# Substitutions in a Nanobody Against a DUF3224 Domain Protein

The target is a DUF3224 domain-containing protein from Verrucomicrobiae, and the binder is a nanobody of 116 residues. Both chains are numbered sequentially from their first residue.

Target sequence: MAIQLTSPDGFGLLEITKVQHEGEFTLVNMQGIVERYGFVKLTHEYEHVSEEMHGGTISGIGEAVLDHGDVVSSPLMGTFSRKGSKMKGFYTDFVTYGDMKFVTTEVDLITKKAELSFWSLQ

Starting binder sequence: EVQLVESGGGQVETGGSLRLSCQASGSGSSIYARAWFRQRPGKEREFVATINHKRDRTTYGSSVKGRFTISRDNAKSTVYLQMNSLKPEDTAVYYCYALFRRRESWGQGTQVTVSS

Backbone model:
């Protein structure tokens, strides 16, 4: 039985600032406004698991600046699927002070845009 | 969709103050997250400040923390950026920004020039 997801708890729109390919890895840096979290810098590292590059694993880190100038980090890990220039990511992250979220992303290497949706887990 | 119009830019001496305004038009503008970005000469666009729709969370870029204050007046659909203790390195085009779900809007920008 498939899990039924409600509407996302929040959304973000980010722009890609750097793409770097190194062998089986693609590094994508992004930044933009994410609802509830403000300005976020996000790094995704994609490791492709097939020669046809249909998908693989995603790891990375998000960073946001808090009111007092502190930078918080949110490590993330999951999987992605790829169709051409578009990558759909499915991962969890753990935000400083205990927020944990399920996140989906749609990253488009041609348009240089990324859409982020999240659901709070605890 | 919301459309954003900035005002309040201009020229000011080092140590001076300016207040930028960003008025939104369009239905539902009070539920948008709002932000200011700037682009200094020869630099990439950078984050300045953001405020959520409930006004209970604001954050600032490190170079402006303590000098700039973002606020919003939902009745007027307007977001403000109070800029105090201005420095020449604050010279930039300032852009306001709004986000709701997958929809974003940018203003056309207003020039701020801080003279020595």
């Amino acid at each position: 039985m498939a899990i039924q997801l409600t509407s996302p708890d929040g959304f973000g729109l980010l722009e890609i600032t750097k793409v770097q390919h190194e062998g089986e890895f693609t590094l994508v840096n992004m930044q933009g406004i994410v609802e509830r979290y403000g300005f976020v810098k996000l790094t995704h590292e994609y490791e492709h698991v097939s020669e046809e590059m249909h998908g693989g694993t995603i790891s990375g880190i998000g960073e946001a600046v808090l009111d007092h100038g502190d930078v918080v980090s949110s490590p993330l890990m999951g999987t992605f699927s790829r169709k051409g220039s578009k990558m759909k990511g499915f991962y969890t992250d753990f935000v400083t002070y205990g927020d944990m979220k399920f996140v989906t992303t749609e990253v488009d290497l041609i348009t240089k845009k990324a859409e982020l949706s999240f659901w709070s887990l605890q | 969709e919301v459309q954003l119009v900035e005002s309040g830019g201009g020229q000011v001496e080092t140590g001076g103050s300016l207040r930028l305004s960003c008025q939104a038009s369009g239905s539902g503008s009070s539920i948008y997250a709002r932000a200011w970005f700037r682009q200094r000469p020869g630099k990439e666009r950078e984050f300045v400040a953001t405020i959520n729709h409930k006004r209970d969370r604001t954050t600032y870029g490190s170079s402006v923390k303590g000098r700039f204050t973002i606020s919003r007046d939902n009745a007027k659909s307007t977001v403000y950026l109070q800029m105090n203790s201005l420095k020449p390195e604050d010279t930039a085009v300032y852009y306001c920004y709004a986000l709701f779900r997958r929809r974003e809007s940018w203003g056309q920008g207003t020039q701020v020039t801080v003279s020595s």

Structures and outcomes here all come from computation, not measurement, and real binding may differ.

The site on the target combines strand residues, among them Phe11, Leu13, Glu15, Ile33, Phe39 and Glu115, with loop residues such as Pro8, Glu35, Arg36 and Asp67. It is a greasy patch edged with charge. In the starting model, the binder's Ala35, Phe37, Tyr97 and Leu99 all touch the target's Ile33, while its Arg45 and Arg102 form salt bridges with the target's Glu15 and Glu115.

Each trial below alters the parent sequence, meaning the best design so far. A substitution is carried forward only if the variant is predicted to bind better than that parent.

## Methionine in place of Arg34 and glycine in place of Arg102

Does putting methionine in place of Arg34 and glycine in place of Arg102 reduce the binder's affinity for the target? Yes, predicted affinity decreases, and the parent sequence stands. Arg34, in the first CDR loop, has no steady target contact, whereas Arg102, in the third, lies against the target's Phe11 and pairs with Glu115. Neither new residue is placed with confidence. Glycine has no side chain to replace arginine's contacts, which may contribute, but this trial cannot separate the two substitutions.

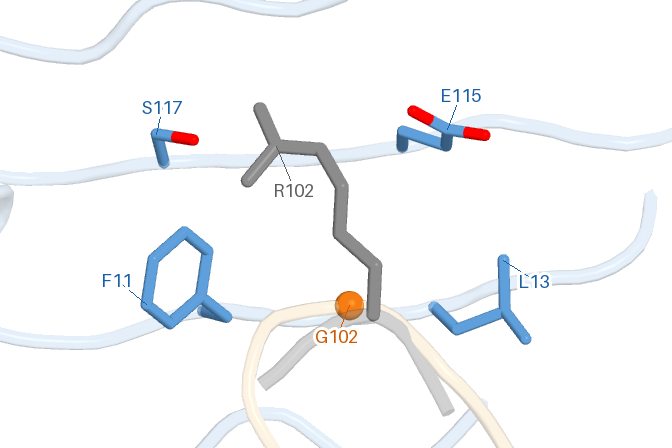
Glycine in place of the binder's Arg102, with the old side chain in gray, the new residue in orange and the target's Phe11, Leu13, Glu115 and Ser117 in blue. In every panel, a dashed line is a polar contact in that particular model; the discussion ignores those that don't recur across predictions.

## Aspartate in place of Asn52

Would the variant with aspartate in place of Asn52 bind the target less well than the parent sequence? No, it is predicted to bind better, and it becomes the new parent. Asn52, in the second CDR loop, makes no steady contact with the target. Asp52 hydrogen-bonds through its side chain to the backbone of the target's Arg36. The negative charge probably also suits a neighborhood that contains an arginine.

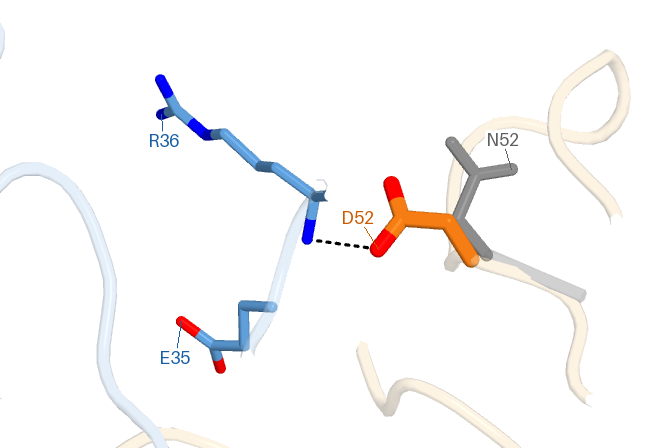
Aspartate in place of the binder's Asn52, near the target's Glu35 and Arg36.

## Tryptophan in place of Tyr97

I'd be much obliged if you could tell me whether tryptophan in place of Tyr97 improves the affinity of this binder for the target. No, predicted affinity is steady, so the parent is kept. Tyr97, in the third CDR loop, rests on the target's Ile33, and Trp97 does the same. Around it, Tyr32 gains contact with Glu35 and Leu99 with Phe11, while Ala35, Phe37 and Thr59 each lose a contact. One large aromatic residue replaces another, which may be why little changes overall.

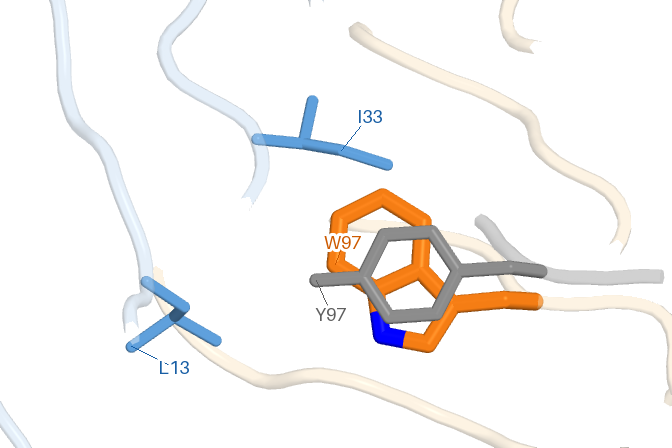
Tryptophan in place of the binder's Tyr97, with the target's Leu13 and Ile33.

## Tyrosine in place of Arg102

Does tyrosine in place of Arg102 improve complementarity at the interface with the target? No, predicted binding is unchanged, and the parent stays. In this parent, Arg102 touches the target's Phe11, forms a salt bridge with Glu115 and hydrogen-bonds to Ser117. Tyr102 gives up the charge pairing and the hydrogen bond but still covers Phe11 and Glu115. Its aromatic ring may compensate by suiting Phe11. Nearby, the binder's Tyr32 gains contacts with Phe11 and Glu35, while Arg101 loses a backbone hydrogen bond to Glu35.

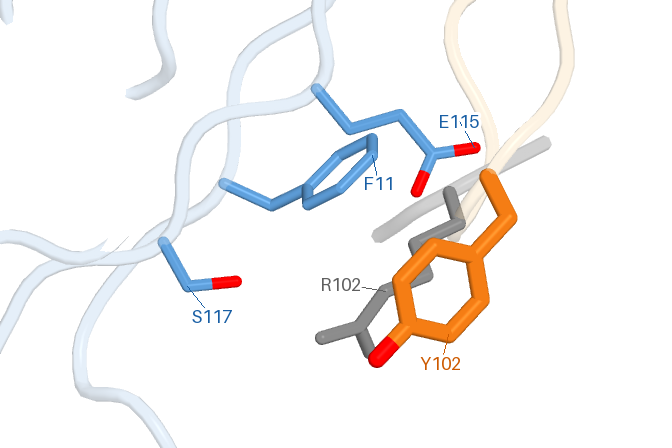
Tyrosine in place of the binder's Arg102, with the target's Phe11, Glu115 and Ser117.

## Tyrosine in place of Asp52

Will tyrosine in place of Asp52 let the binder engage the target more strongly? No, it is expected to engage far less strongly, and Asp52 is retained. Asp52 holds the backbone of the target's Arg36 through a side-chain hydrogen bond. Tyr52 has no confident position in the model, and that bond is gone. Tyrosine is bulkier and lacks aspartate's negative charge, so it is probably a poor replacement beside Arg36.

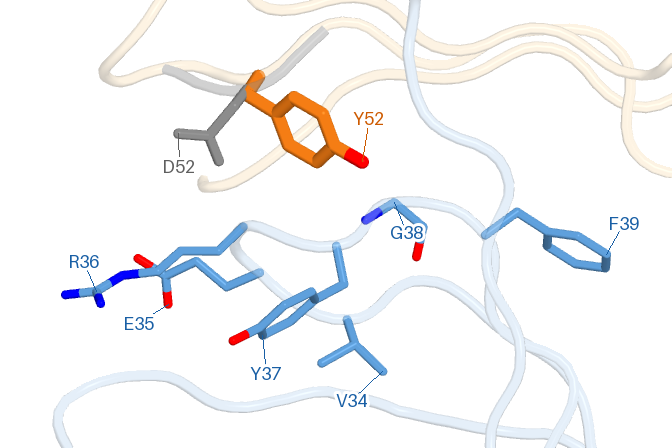
Tyrosine in place of the binder's Asp52, with the target's Val34, Glu35, Arg36, Tyr37, Gly38 and Phe39.

## Leucine in place of Tyr32

Does leucine in place of Tyr32 reduce the binder's affinity for the target? No, predicted affinity rises by a large margin, and this variant becomes the parent. Tyr32, in the first CDR loop, has no steady target contact in the previous parent. Leu32 settles against the target's Phe11 and Glu35, and a nonpolar side chain plausibly suits Phe11. Elsewhere, Thr50 now reaches Ile33 and Lys54 forms a salt bridge with Glu35, although Arg101 loses its backbone hydrogen bond to Glu35 and Arg102 its bond to Ser117.

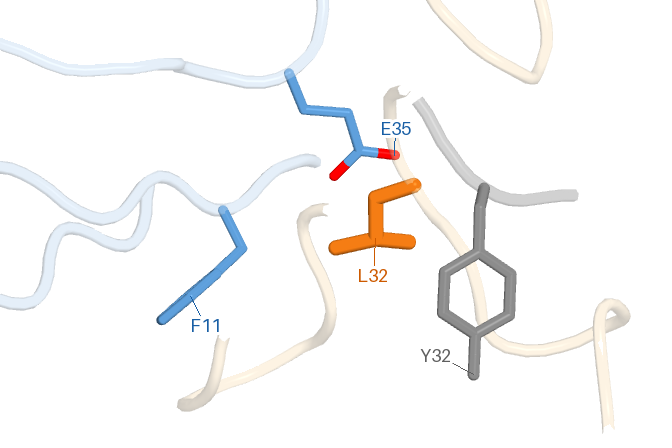
Leucine in place of the binder's Tyr32, with the target's Phe11 and Glu35.

## Leucine in place of Thr59

Would the variant with leucine in place of Thr59 bind the target less well than the parent sequence? Yes, less well by prediction, so Thr59 remains. Thr59, at the end of the second CDR loop, touches the target's Leu66. Leu59 keeps that contact and adds Tyr37 and Asp67, yet Thr50 loses its hold on Ile33. The extra contacts do not explain the drop; the larger side chain may disturb its surroundings.

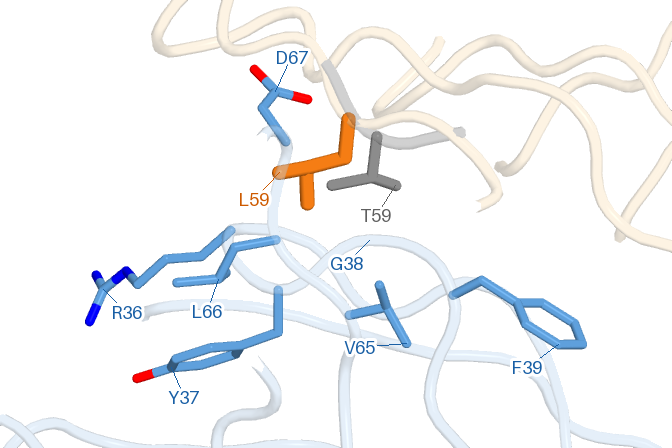
Leucine in place of the binder's Thr59, with the target's Arg36, Tyr37, Gly38, Phe39, Val65, Leu66 and Asp67.

## Threonine in place of Ala35 and isoleucine in place of Thr59

I'd be much obliged if you could tell me whether threonine in place of Ala35, together with isoleucine in place of Thr59, improves the affinity of this binder for the target. No, predicted affinity drops, and the parent is unchanged. Thr35 still meets the target's Ile33, and Ile59 keeps Leu66 while adding Tyr37. The losses lie nearby: Thr50 parts from Ile33 and Gly38, and Lys54 from Glu35. Both new side chains are larger than the old ones, which may upset the fit, but the share of each is unknown.

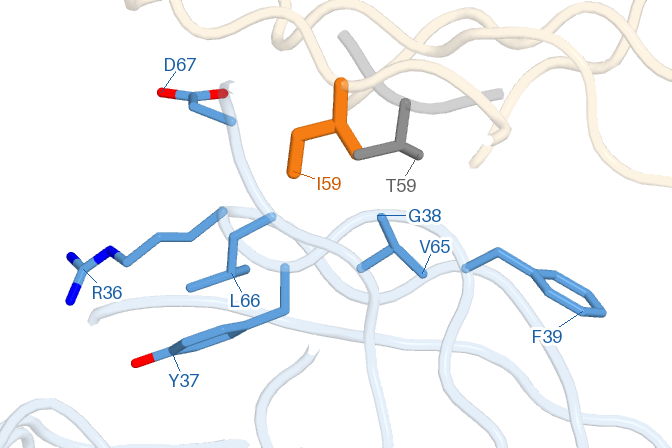
Isoleucine in place of the binder's Thr59, with the target's Arg36, Tyr37, Gly38, Phe39, Val65, Leu66 and Asp67.

## Phenylalanine in place of Gly28

Does phenylalanine in place of Gly28 improve complementarity at the interface with the target? No, predicted binding worsens, and glycine stays. Position 28, in the first CDR loop, has no steady target contact before or after. The model does lose the Lys54 salt bridge with the target's Glu35 and the Leu99 contact with Phe11. Any effect of the bulky ring must therefore be indirect, and the contacts do not show how it arises.

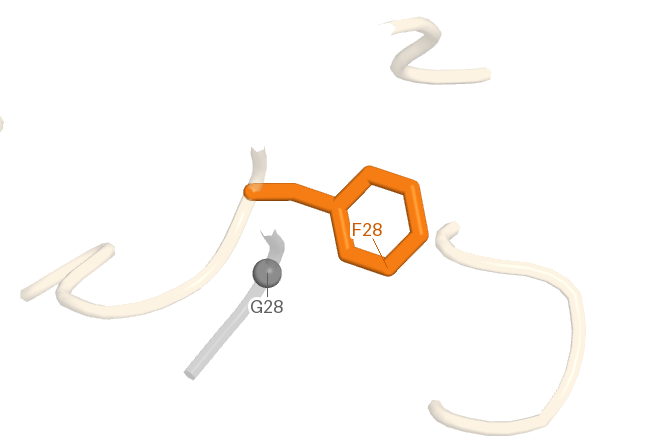
Phenylalanine in place of the binder's Gly28, where no target residue is close enough to be drawn.

## Serine in place of Asp56 and glycine in place of Arg102

Will serine in place of Asp56, together with glycine in place of Arg102, let the binder engage the target more strongly? No, the pair is predicted to engage it far less strongly, and neither is adopted. Residue 56, in the second CDR loop, has no steady target contact as aspartate or as serine. Arg102 covers the target's Phe11 and Glu115 and pairs with the latter's charge, whereas Gly102 only grazes Phe11 and Leu13. The missing side chain is a likely contributor, though the two substitutions are not separated.

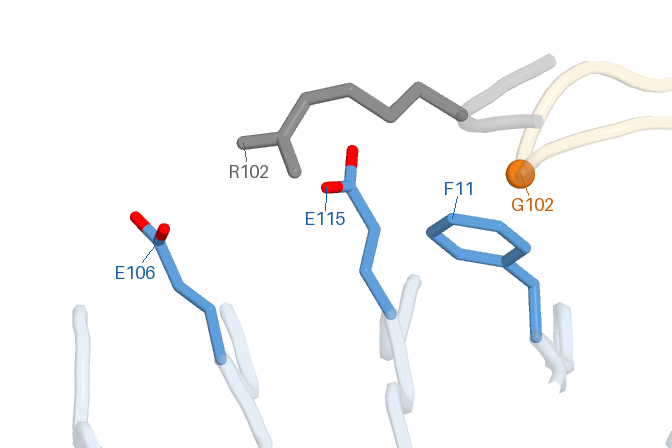
Glycine in place of the binder's Arg102, with the target's Phe11, Glu106 and Glu115.

## Isoleucine in place of Leu32 and proline in place of Leu99

Does putting isoleucine in place of Leu32 and proline in place of Leu99 reduce the binder's affinity for the target? Yes, predicted affinity decreases sharply, and both leucines stay. Ile32 keeps its predecessor's contacts with the target's Phe11 and Glu35. Leu99, in the third CDR loop, spans Phe11, Gly12, Leu13 and Ile33, but Pro99 reaches only Ile33. Proline's smaller, rigid side chain may cover this greasy patch poorly, though the joint result cannot be assigned to it alone.

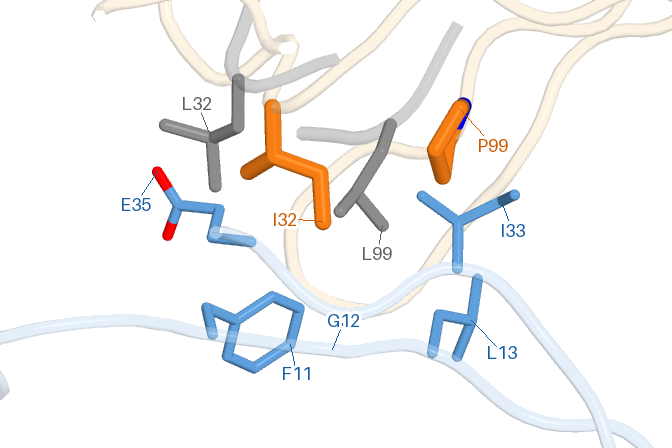
Isoleucine in place of the binder's Leu32 and proline in place of its Leu99, with the target's Phe11, Gly12, Leu13, Ile33 and Glu35.

## Isoleucine in place of Arg102

Would the variant with isoleucine in place of Arg102 bind the target less well than the parent sequence? Yes, far less well by prediction, so arginine is kept. Ile102 loses both the contact with the target's Phe11 and the salt bridge with Glu115, which it now only brushes. Isoleucine is uncharged and has no polar group to offer the glutamate, a probable handicap here.

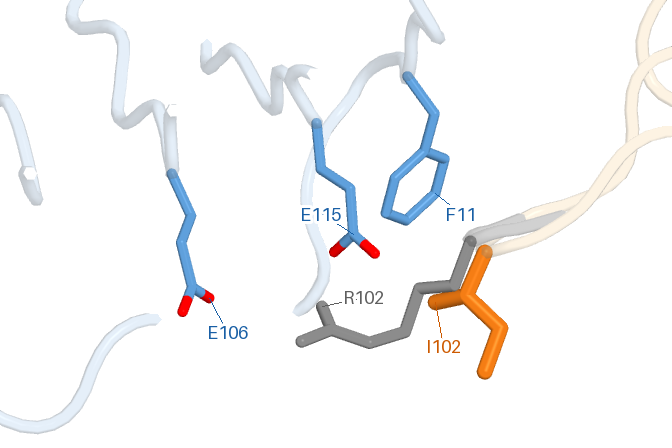
Isoleucine in place of the binder's Arg102, with the target's Phe11, Glu106 and Glu115.

## Lysine in place of Arg102

I'd be much obliged if you could tell me whether lysine in place of Arg102 improves the affinity of this binder for the target. No, predicted affinity is steady, and the parent stands. Lys102 stays against the target's Glu115, but the model no longer shows the salt bridge or the contact with Phe11. Lysine does keep the positive charge near a glutamate, which may be enough to hold the prediction level.

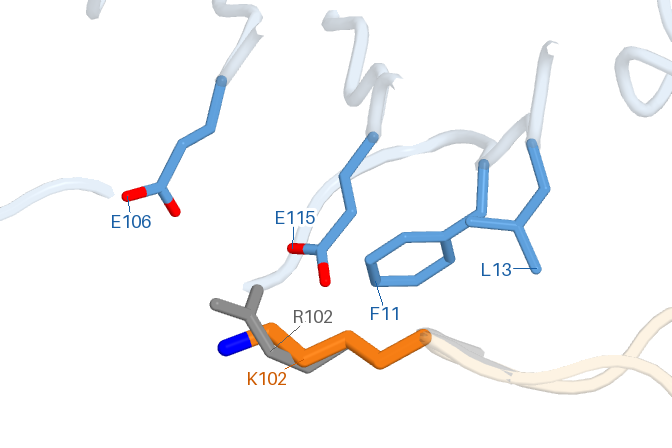
Lysine in place of the binder's Arg102, with the target's Phe11, Leu13, Glu106 and Glu115.

## Phenylalanine in place of Leu99

Does phenylalanine in place of Leu99 improve complementarity at the interface with the target? No, predicted binding worsens greatly, and leucine remains. Phe99 still touches the target's Phe11, Gly12 and Leu13 but loses Ile33. Ala35 also loses Ile33, Lys54 loses Glu35, and Arg102 loses Phe11. The bulkier aromatic ring probably fits this spot less well than leucine.

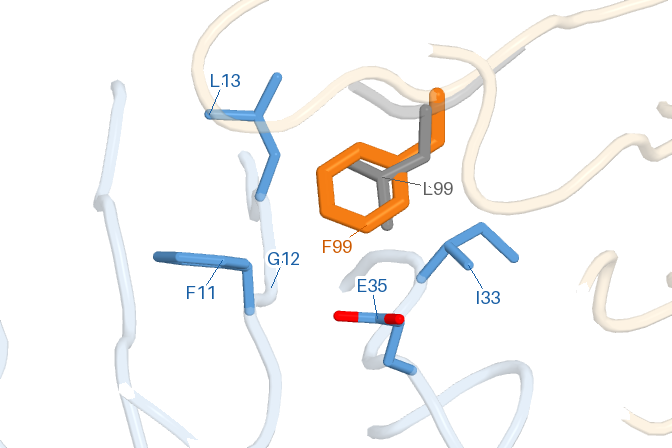
Phenylalanine in place of the binder's Leu99, with the target's Phe11, Gly12, Leu13, Ile33 and Glu35.

## Tyrosine in place of Arg102, with Leu32 present

Will tyrosine in place of Arg102, now tried in the parent that carries Leu32, let the binder engage the target more strongly? No, about as strongly by prediction, so arginine stays. Tyr102 again covers the target's Phe11 and Glu115 without the salt bridge. Three neighbors each lose a contact: Thr50 with Ile33, Arg57 with the backbone of Arg36, and Leu99 with Gly12. Contact between the aromatic ring and Phe11 may offset the lost charge pairing.

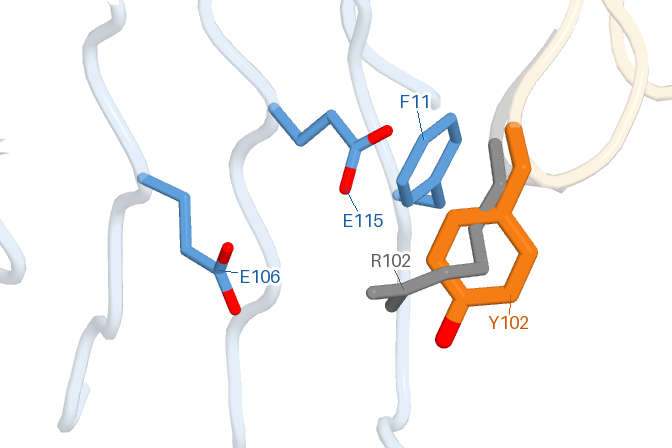
Tyrosine in place of the binder's Arg102, with the target's Phe11, Glu106 and Glu115.

## Tyrosine in place of Arg101 and alanine in place of Arg103

Does putting tyrosine in place of Arg101 and alanine in place of Arg103 reduce the binder's affinity for the target? No, predicted affinity increases, and the pair joins the parent sequence. Arg101, in the third CDR loop, only skims the target's Pro8 and Phe11, while Tyr101 rests firmly on both. Residue 103 makes the same faint contact with Phe11 and Leu13 before and after. Tyrosine's aromatic ring plausibly suits Pro8 and Phe11, but the gain belongs to the pair.

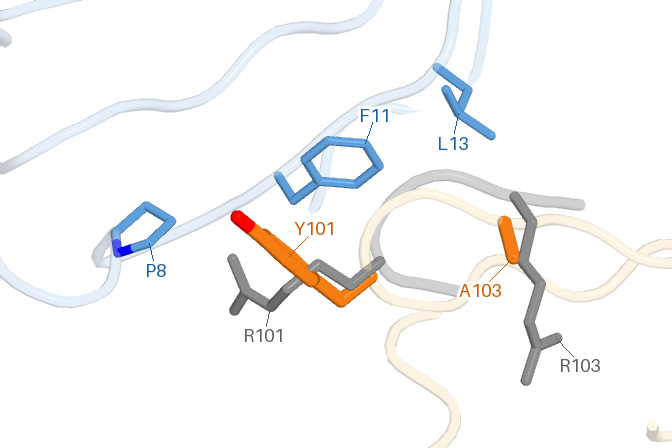
Tyrosine in place of the binder's Arg101 and alanine in place of its Arg103, with the target's Pro8, Phe11 and Leu13.

## Tyrosine in place of Arg57 and leucine in place of Phe100

Would the variant with tyrosine in place of Arg57 and leucine in place of Phe100 bind the target less well than the parent sequence? No, about as well by prediction, so the parent is kept. Arg57, in the second CDR loop, hydrogen-bonds through its side chain to the backbone of the target's Arg36; Tyr57 merely grazes that residue. Position 100 touches Phe11 only lightly either way. The lost hydrogen bond may matter little, or the other substitution may mask its cost.

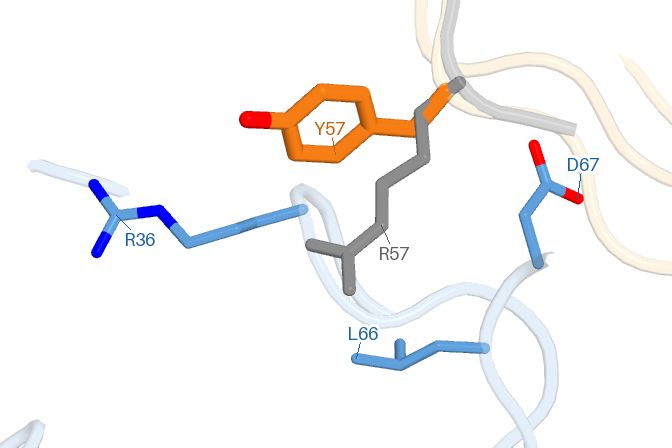
Tyrosine in place of the binder's Arg57, with the target's Arg36, Leu66 and Asp67.

## The resulting design

The best design overall carries Leu32, Asp52, Tyr101 and Ala103, and its predicted binding is far better than that of the starting sequence.

Final binder sequence: EVQLVESGGGQVETGGSLRLSCQASGSGSSILARAWFRQRPGKEREFVATIDHKRDRTTYGSSVKGRFTISRDNAKSTVYLQMNSLKPEDTAVYYCYALFYRAESWGQGTQVTVSS

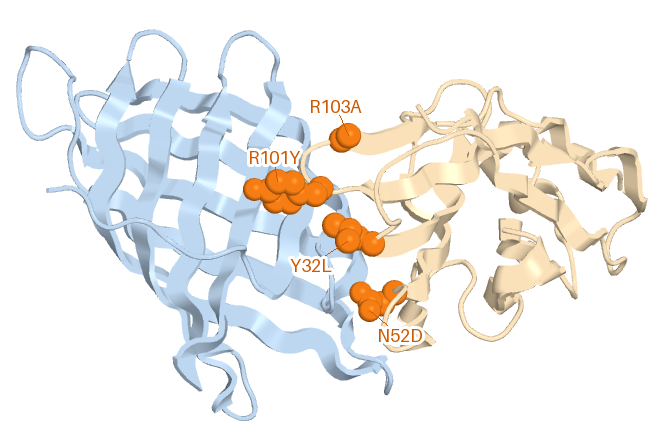
The whole final complex, with the target in pale blue, the binder in pale orange and the side chains that differ from the start as orange spheres.

## What this target wants from a binder

The predictions favor a nonpolar center with matched charges around it. Position 32 favors leucine against the target's Phe11 and Glu35. Position 99 also favors leucine, which spans Phe11, Leu13 and Ile33; phenylalanine is predicted to be much worse there, and proline is doubtful because it was tried only alongside another substitution. Position 101 appears to favor tyrosine against Pro8 and Phe11, though that gain is shared with alanine at 103.

Near the target's Arg36, position 52 favors aspartate over asparagine and, by a wide margin, over tyrosine. At position 102, beside Glu115, arginine, lysine and tyrosine are predicted to serve about equally well, so a salt bridge is not essential. Isoleucine is best avoided there, and glycine looks poor in both of its paired trials.

Extra bulk is not automatically useful. Leucine at 59 and phenylalanine at 28 both lower predicted binding, and isoleucine at 59 does no better in company with threonine at 35. The binder's Phe37, Arg45, Phe47 and Glu104 also contact the target in the final model, but no substitution tests them, so keeping them is a cautious choice, not a demonstrated need.